Changing a nanobody against a gamma-glutamylcyclotransferase family protein

The target was a gamma-glutamylcyclotransferase family protein from an unclassified Thiomicrorhabdus, possibly just one domain of it.

Target sequence: MNLFTYGSLMFPEVWQRVVRGNYASRKAYVSGMRRFAVKDELYPAVVEGKVEDRVDGVLYGGLNESDLMLLDVFEGDQYVRQTVTVTLEGGETTQAEVYVFKAQFRNLLEDRDWDAGQFGLQYLQEFIQREKDNFDLSRID

Starting nanobody, numbered sequentially along the chain: QVQLVETGGGLVQPGGSLRLSCTASGFTIINYAMTWYRQAPGKQRELVAVIRKSGSRTNYTDSVRGRFTISRDNTKNMVYLQMNSLKPEDTAVYYCNVFLSESWGQGTQVTVSS

Modelled complex:
Amino acid sequence: MNLFTYGSLMFPEVWQRVVRGNYASRKAYVSGMRRFAVKDELYPAVVEGKVEDRVDGVLYGGLNESDLMLLDVFEGDQYVRQTVTVTLEGGETTQAEVYVFKAQFRNLLEDRDWDAGQFGLQYLQEFIQREKDNFDLSRID
Amino acid sequence: QVQLVETGGGLVQPGGSLRLSCTASGFTIINYAMTWYRQAPGKQRELVAVIRKSGSRTNYTDSVRGRFTISRDNTKNMVYLQMNSLKPEDTAVYYCNVFLSESWGQGTQVTVSS
């Protein structure tokens, strides 16, 4: 199973917290989708967009079933996996899964793109800390 | 002290059933996704099942889908794994854990043999 990522999972520091396997990654994009910042959150979401819309991201290949289950839990209930065609460097296309924001939560989207560069430089450590706080049992053993 | 204690393992014949229990103490499970893993001798620990904090969403690996059922009782602070139609390849130590936790309890041994 291939997975196209467009947000926090593009960053190794986040990816490695969730998955247990080791997967090759490649730059890719998906057409017909738009990425938005999520209100009061450090992470983005994508929804279906116009045919000319494009989201750049990272394609991970060959994910096993266990790691997909962990990713589904990590992404939570606001997202659903959907099969899309992604385009790789050089124009080759392949099928991949992408986490798409559910329509019922679209009111949580801000009318602005999510800035991956700013996230990596300024918010990555805060994002990781927030995720640790959400899942951290701080004193198990 | 935060602990997860697995119970309910044992020896069963192929085709039999067991119900595993996981009791949490020192924290409440209501805010966490919970998992069952297993580890057969000489193999790496593998994910078996996941239950989300809402209780309505569950996931299983293909090898156990349709035979195993994960459930939770937030009022008793417990997680369960109902194991039906057991096969010799299900023989392993079974572990309950919080999603993404790296700390493991002792587990409970399940042995399926004729």

All structures and effects on binding here are a prediction model's presumably reasonable guesses, and none was measured.

The first mutant was F27T, in the binder's CDR1, where phenylalanine rested against the target's L137. Predicted binding was essentially unchanged, and the starting design remained the baseline. Threonine found no lasting contact, and the binder's R52 lost a hydrogen bond to the target backbone at D72. The ring apparently contributed little in this pose.

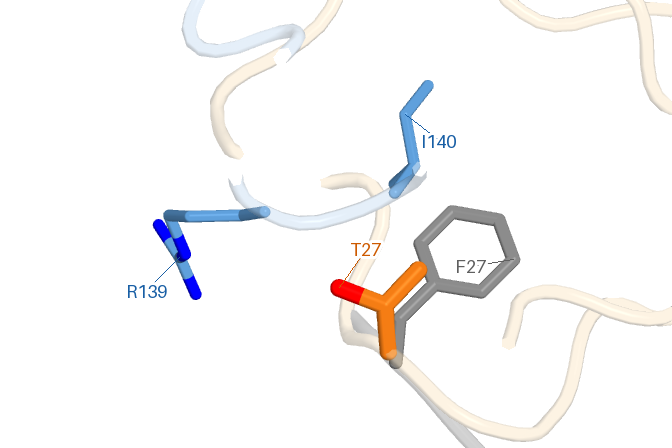
F27T near target R139 and I140, with the old binder laid onto the new pose, the old side chain in gray, the new one in orange and target residues in blue. Only one of the repeated predictions is pictured each time, with dashes for its possible hydrogen bonds; only those that persist from model to model count as bonds in the text.

N59D changed a CDR2 asparagine that lay against the target's M69. This mutant was predicted to bind better and became the baseline. Aspartate, nearly the same shape, kept the M69 contact but put a negative charge close to the target's D72. That would ordinarily be unfavorable, so the contacts do not explain the gain.

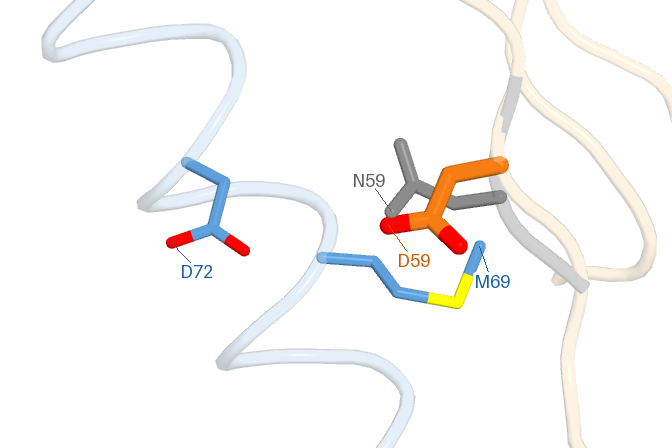
N59D with target M69 and D72.

Y32S/V50D replaced a CDR1 tyrosine that grazed target N134, F135, L137 and I140, and a CDR2 valine that sat against target V73. The pair was expected to hurt badly and was dropped. The mutant could not be placed on the target with confidence. Burying a charge against nonpolar V73 is a plausible cause, although the loss of the tyrosine may also have mattered.

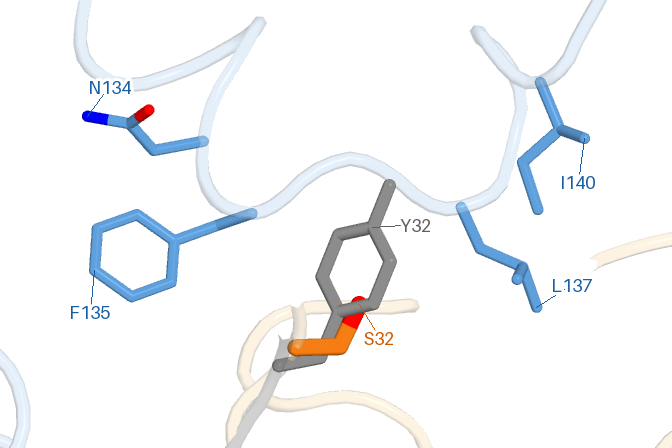
Y32S with target N134, F135, L137 and I140.

D59V/V98Y altered the aspartate beside target M69 and D72, along with a CDR3 valine touching target L137. Predicted binding was greatly reduced, so the baseline stood. No reliable complex emerged. Tyrosine may have been too bulky at the base of CDR3, or valine a poor substitute for the polar aspartate.

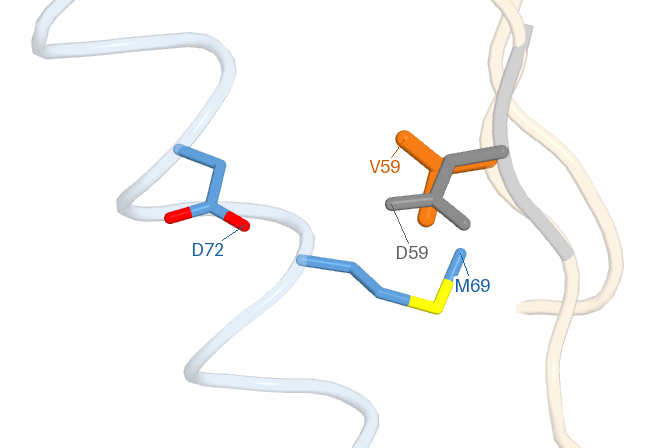
D59V with target M69 and D72, the mutant laid onto the earlier design's pose.

G26R/R52H combined a change in CDR1 with one in CDR2. The glycine only brushed target I140, while the arginine formed a salt bridge with target D77 and a hydrogen bond to the backbone of D72. Predicted binding was improved, and both changes joined the baseline.

The new R26 still only brushed I140, but H52 settled against target D72 and V73. Around it, the binder's S54 gained a hydrogen bond to D77, and its R57 switched salt-bridge partners from D77 to D72. The binder's Y32 also came to rest on target N134. A compact ring may have let CDR2 fit the acidic patch better, though neither change was tested alone.

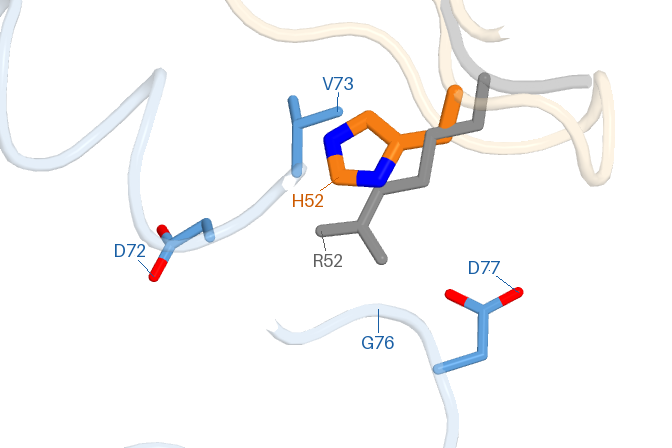
R52H with target D72, V73, G76 and D77.

Next came D59E/L100V. The aspartate lay by target M69 and D72, and the CDR3 leucine touched target V18 and F135. This mutant was predicted to bind much worse and was set aside. With no trustworthy pose, the cause is uncertain: glutamate might have pushed its charge nearer D72, and the shorter valine might have fallen short of the leucine's nonpolar partners.

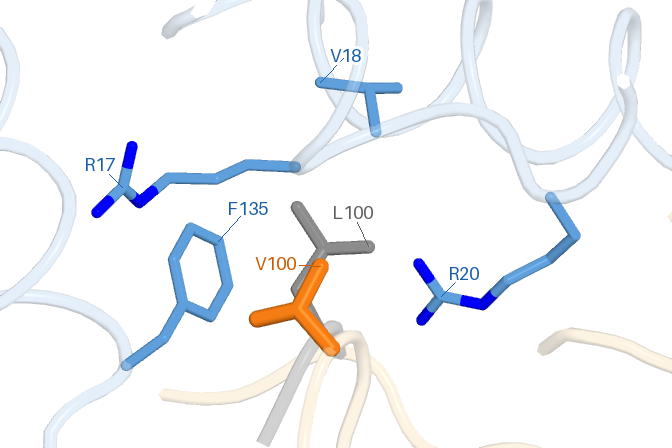
L100V with target R17, V18, R20 and F135.

L100M/E102Y changed the same leucine, on target V18 and F135, and a CDR3 glutamate with no consistent partner. Together they were expected to make little difference, and neither was kept. Methionine leaned on target R17 instead, and tyrosine hydrogen-bonded to that residue's backbone, while the binder's Y32 left target N134. The new contacts seem merely to have offset the old.

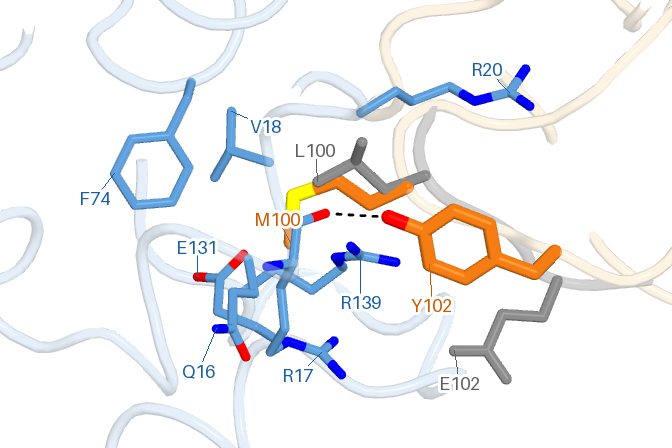
L100M/E102Y with target residues including R17, V18, R20 and E131.

In F99W/L100Q, the changes fell on a CDR3 phenylalanine nestled among target L70, V73, F74 and F135, and on the neighboring leucine that touched V18 and F135. Predicted binding was sharply reduced, and the baseline was retained. Tryptophan lost F74, and glutamine gave up V18 while hydrogen-bonding to the target backbone at R17. The binder's V2 and Y32 lost contacts too. A larger ring and a polar neighbor probably suited this hydrophobic patch poorly, but their effects cannot be separated.

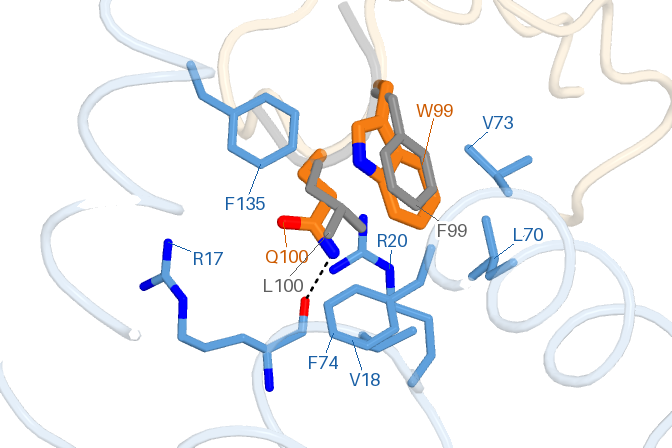
F99W/L100Q with target residues including R17, V18, L70, V73, F74 and F135.

F99V/S101Y replaced that phenylalanine, with its contacts to target L70, V73, F74 and F135, and a CDR3 serine that skimmed F135 and L137. The mutant was predicted to bind worse and was not carried forward. Valine reached only V73, and tyrosine made just a glancing contact with F135. The binder's A33 moved against V73, but its S54 lost the bond to target D77. Most likely the small valine left the hydrophobic patch underfilled.

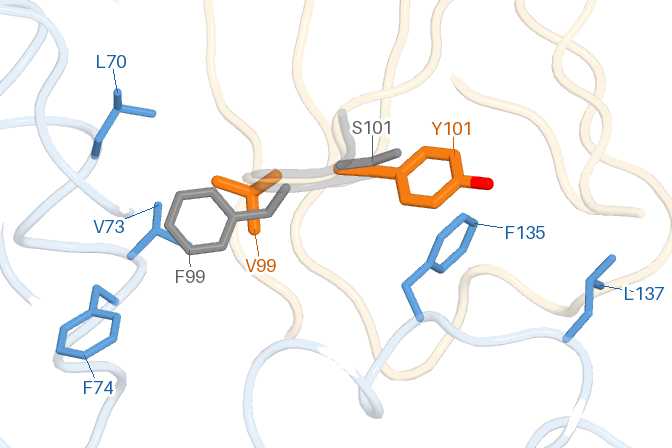
F99V/S101Y with target L70, V73, F74, F135 and L137.

S101H changed only the serine lying lightly against target F135 and L137. Predicted binding stayed about level, so the serine remained. Histidine made firmer contact with L137, while the binder's V2 slipped off target I140, perhaps an even trade.

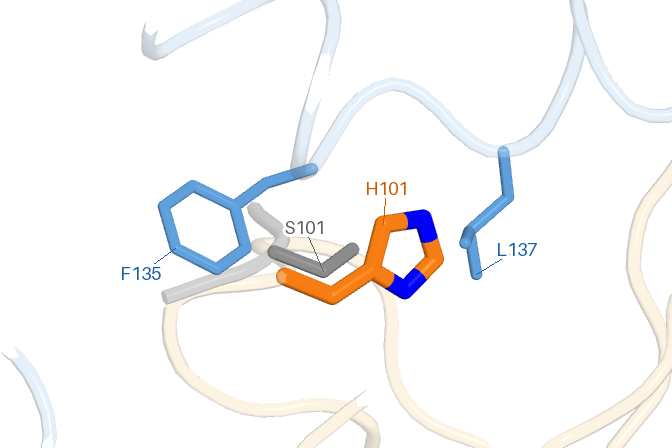
S101H with target F135 and L137.

F27M returned to the CDR1 phenylalanine on target L137. It was expected neither to help nor to hurt appreciably, and was left out. Methionine only grazed target F135. The binder's Y32 gained a hydrogen bond to the target backbone at N134, while its V2 and S54 lost contacts. As with threonine, the ring appeared dispensable in this arrangement.

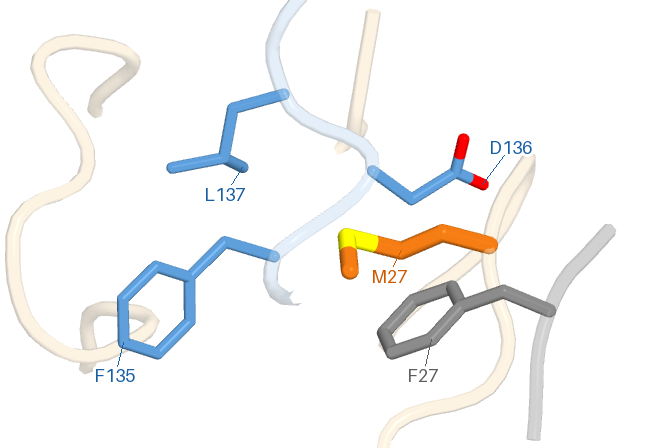
F27M with target F135, D136 and L137.

V98Y/F99L changed adjacent CDR3 residues, the valine on target L137 and the phenylalanine among target L70, V73, F74 and F135. This pair was predicted to bind far worse and was discarded. It yielded no dependable pose, like the earlier mutant containing V98Y. Crowding by tyrosine would fit both results, but leucine may also have covered the hydrophobic patch less well than a ring.

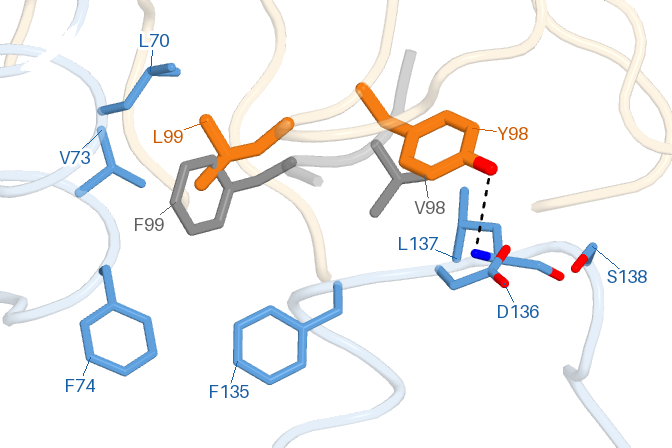
V98Y/F99L with target residues including L70, V73, F74, F135 and L137.

Y32N/S101H replaced the tyrosine, by then resting on target N134 and L137, and the serine skimming target F135 and L137. The combination was predicted to bind better, and it became the baseline.

The pose shifted. N32 hydrogen-bonded to target S138, and H101 lay against target E131 and F135, with a hydrogen bond to E131. The binder's F27 moved from L137 to F135 and S138, and the backbone of its R26 paired with that of target I140. Since S101H alone had been neutral, the gain seems to have needed Y32N, either by itself or together with histidine. The smaller asparagine may have let CDR1 settle along the target's C-terminal stretch.

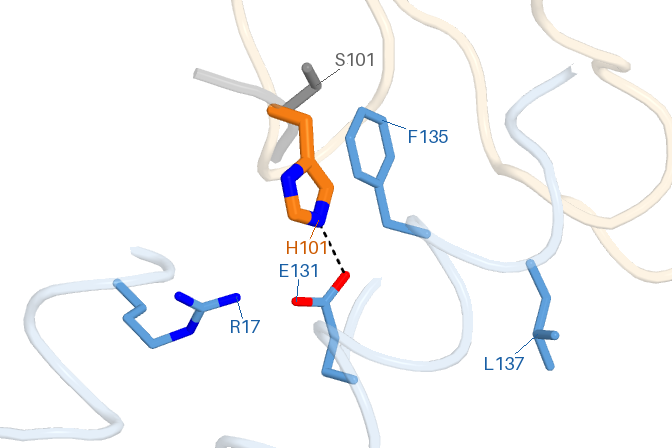
S101H with target R17, E131, F135 and L137.

F27T/H52Y changed the phenylalanine, now against target F135, S138 and R139, and the histidine on target D72 and V73. Predicted binding was reduced, and the baseline held. Threonine touched L137, S138 and R139, and tyrosine kept the histidine's partners. However, the binder's N32 exchanged S138 for the backbone of F135, and its R57 swung from D72 back to D77. The larger tyrosine may have disturbed CDR2, or F27 may have mattered more since the pose shifted.

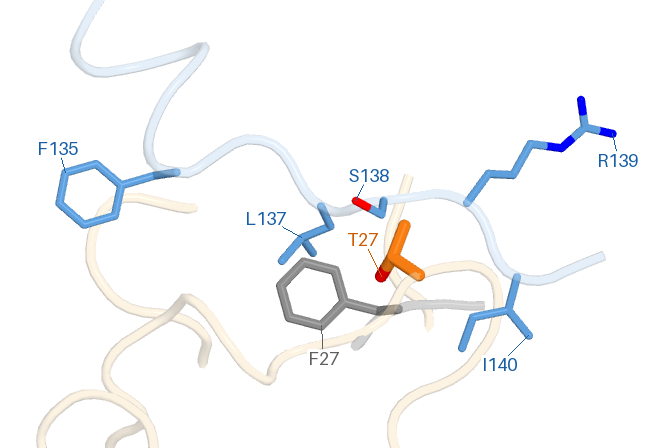
F27T with target F135, L137, S138, R139 and I140.

R57G/D59V took two charges out of CDR2: the arginine paired with target D72, and the aspartate beside M69 and D72. The changes were expected to hurt severely and were not adopted. No convincing pose was found. Glycine cannot form the salt bridge and tends to loosen a loop, but D59V had appeared in another poorly predicted mutant and could equally have been responsible.

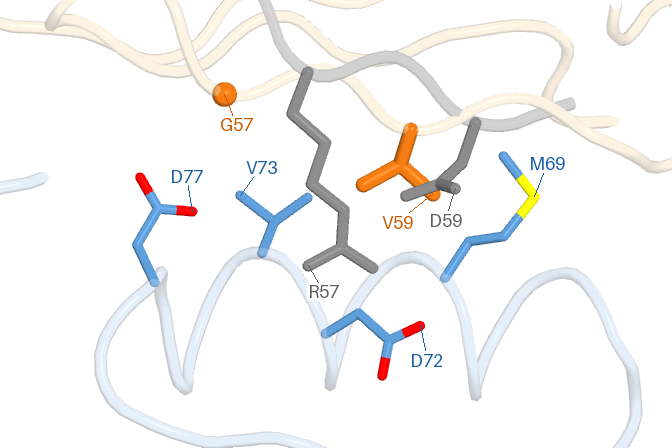
R57G/D59V with target M69, D72, V73 and D77.

F27W/T28L involved the phenylalanine on target F135, S138 and R139, and a CDR1 threonine that touched I140 and hydrogen-bonded to the backbone of S138 through both its side chain and its own backbone. This mutant was predicted to bind worse, leaving the baseline in place. Tryptophan touched only I140 and leucine only L137. The binder's R26 lost its backbone pairing, and its H101 lost the bond to target E131. Extra bulk and the missing hydroxyl probably pulled CDR1 out of register with the target.

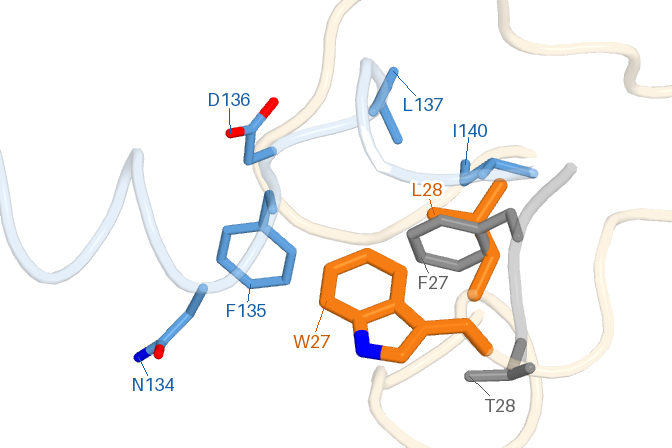
F27W/T28L with target N134, F135, D136, L137 and I140, the old binder laid onto the new pose.

N32I/D59M replaced the asparagine bonded to target S138 and the aspartate by target M69 and D72. Predicted binding fell steeply, and both changes were dropped. The pose moved, leaving isoleucine on target L137 and methionine on target V73. The binder's R26 lost its pairing with I140, and its F27 left F135 and S138. The polar originals may have positioned the loops in a way that nonpolar contacts could not.

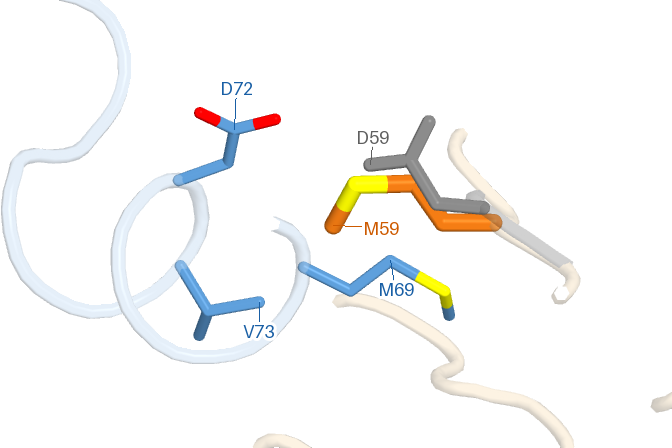
D59M with target M69, D72 and V73.

H52V changed the histidine lying against target D72 and V73. It was predicted to bind much worse, so histidine stayed. Valine made no persistent contact, and the effect spread to CDR1, where the binder's F27 traded target F135, S138 and R139 for L137. Valine was probably too short to support CDR2 against the target. Because this was a single change, it gave direct evidence that position 52 mattered in the predicted complex.

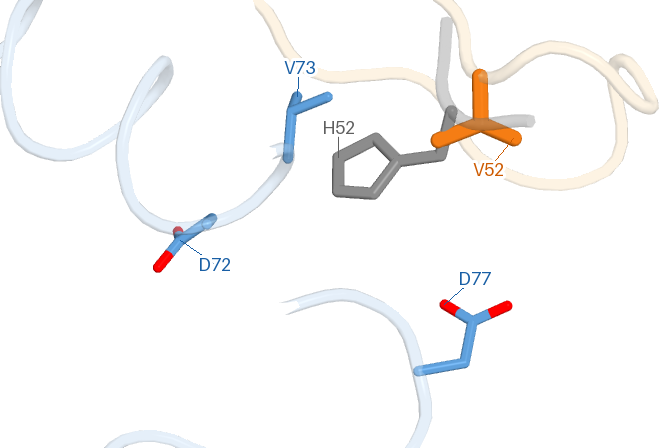
H52V with target D72, V73 and D77.

The best design overall carried G26R/Y32N/R52H/N59D/S101H. It was predicted to bind far better than the starting nanobody, with a confidently modelled interface.

Final sequence: QVQLVETGGGLVQPGGSLRLSCTASRFTIINNAMTWYRQAPGKQRELVAVIHKSGSRTDYTDSVRGRFTISRDNTKNMVYLQMNSLKPEDTAVYYCNVFLHESWGQGTQVTVSS

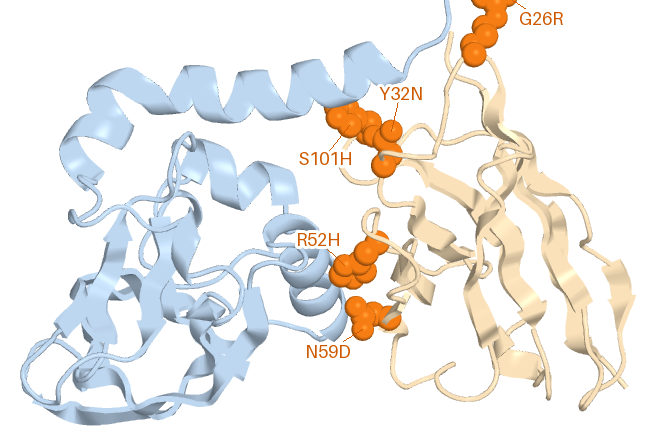
The whole final complex, with the target in pale blue, the binder in pale orange and the side chains that differ from the start as orange spheres.

The predictions favor a binder that covers the target's hydrophobic patch and meets its edges with well-sized polar groups. Phenylalanine at binder position 99 lay on target L70, V73 and F74, with nonpolar L47, V50, V98 and L100 extending the cover toward target M69, F135 and V18. Every mutant that replaced F99, put tyrosine at 98 or put a charge at 50 was predicted to bind worse, though each carried a second change.

At the target's acidic D72 and D77, the predictions favor histidine at binder position 52, with S54 offering a hydrogen bond and R57 a positive charge. Aspartate was preferred at 59 despite the like charge nearby, and mutants with valine, glutamate or methionine there all fared poorly. The binder's framework R65 supplied another salt bridge, to target E65.

Toward the target's C-terminus, they favor asparagine at binder position 32 together with histidine at 101, bonding to target S138 and E131. The binder's F27 and T28 lined this stretch, while R26 bonded through its backbone, so a need for arginine there was not established. The changes to avoid, by these predictions, are shrinking position 52 to valine, adding bulk at 27 and 28 together, and swapping the polar pair at 32 and 59 for hydrophobic side chains.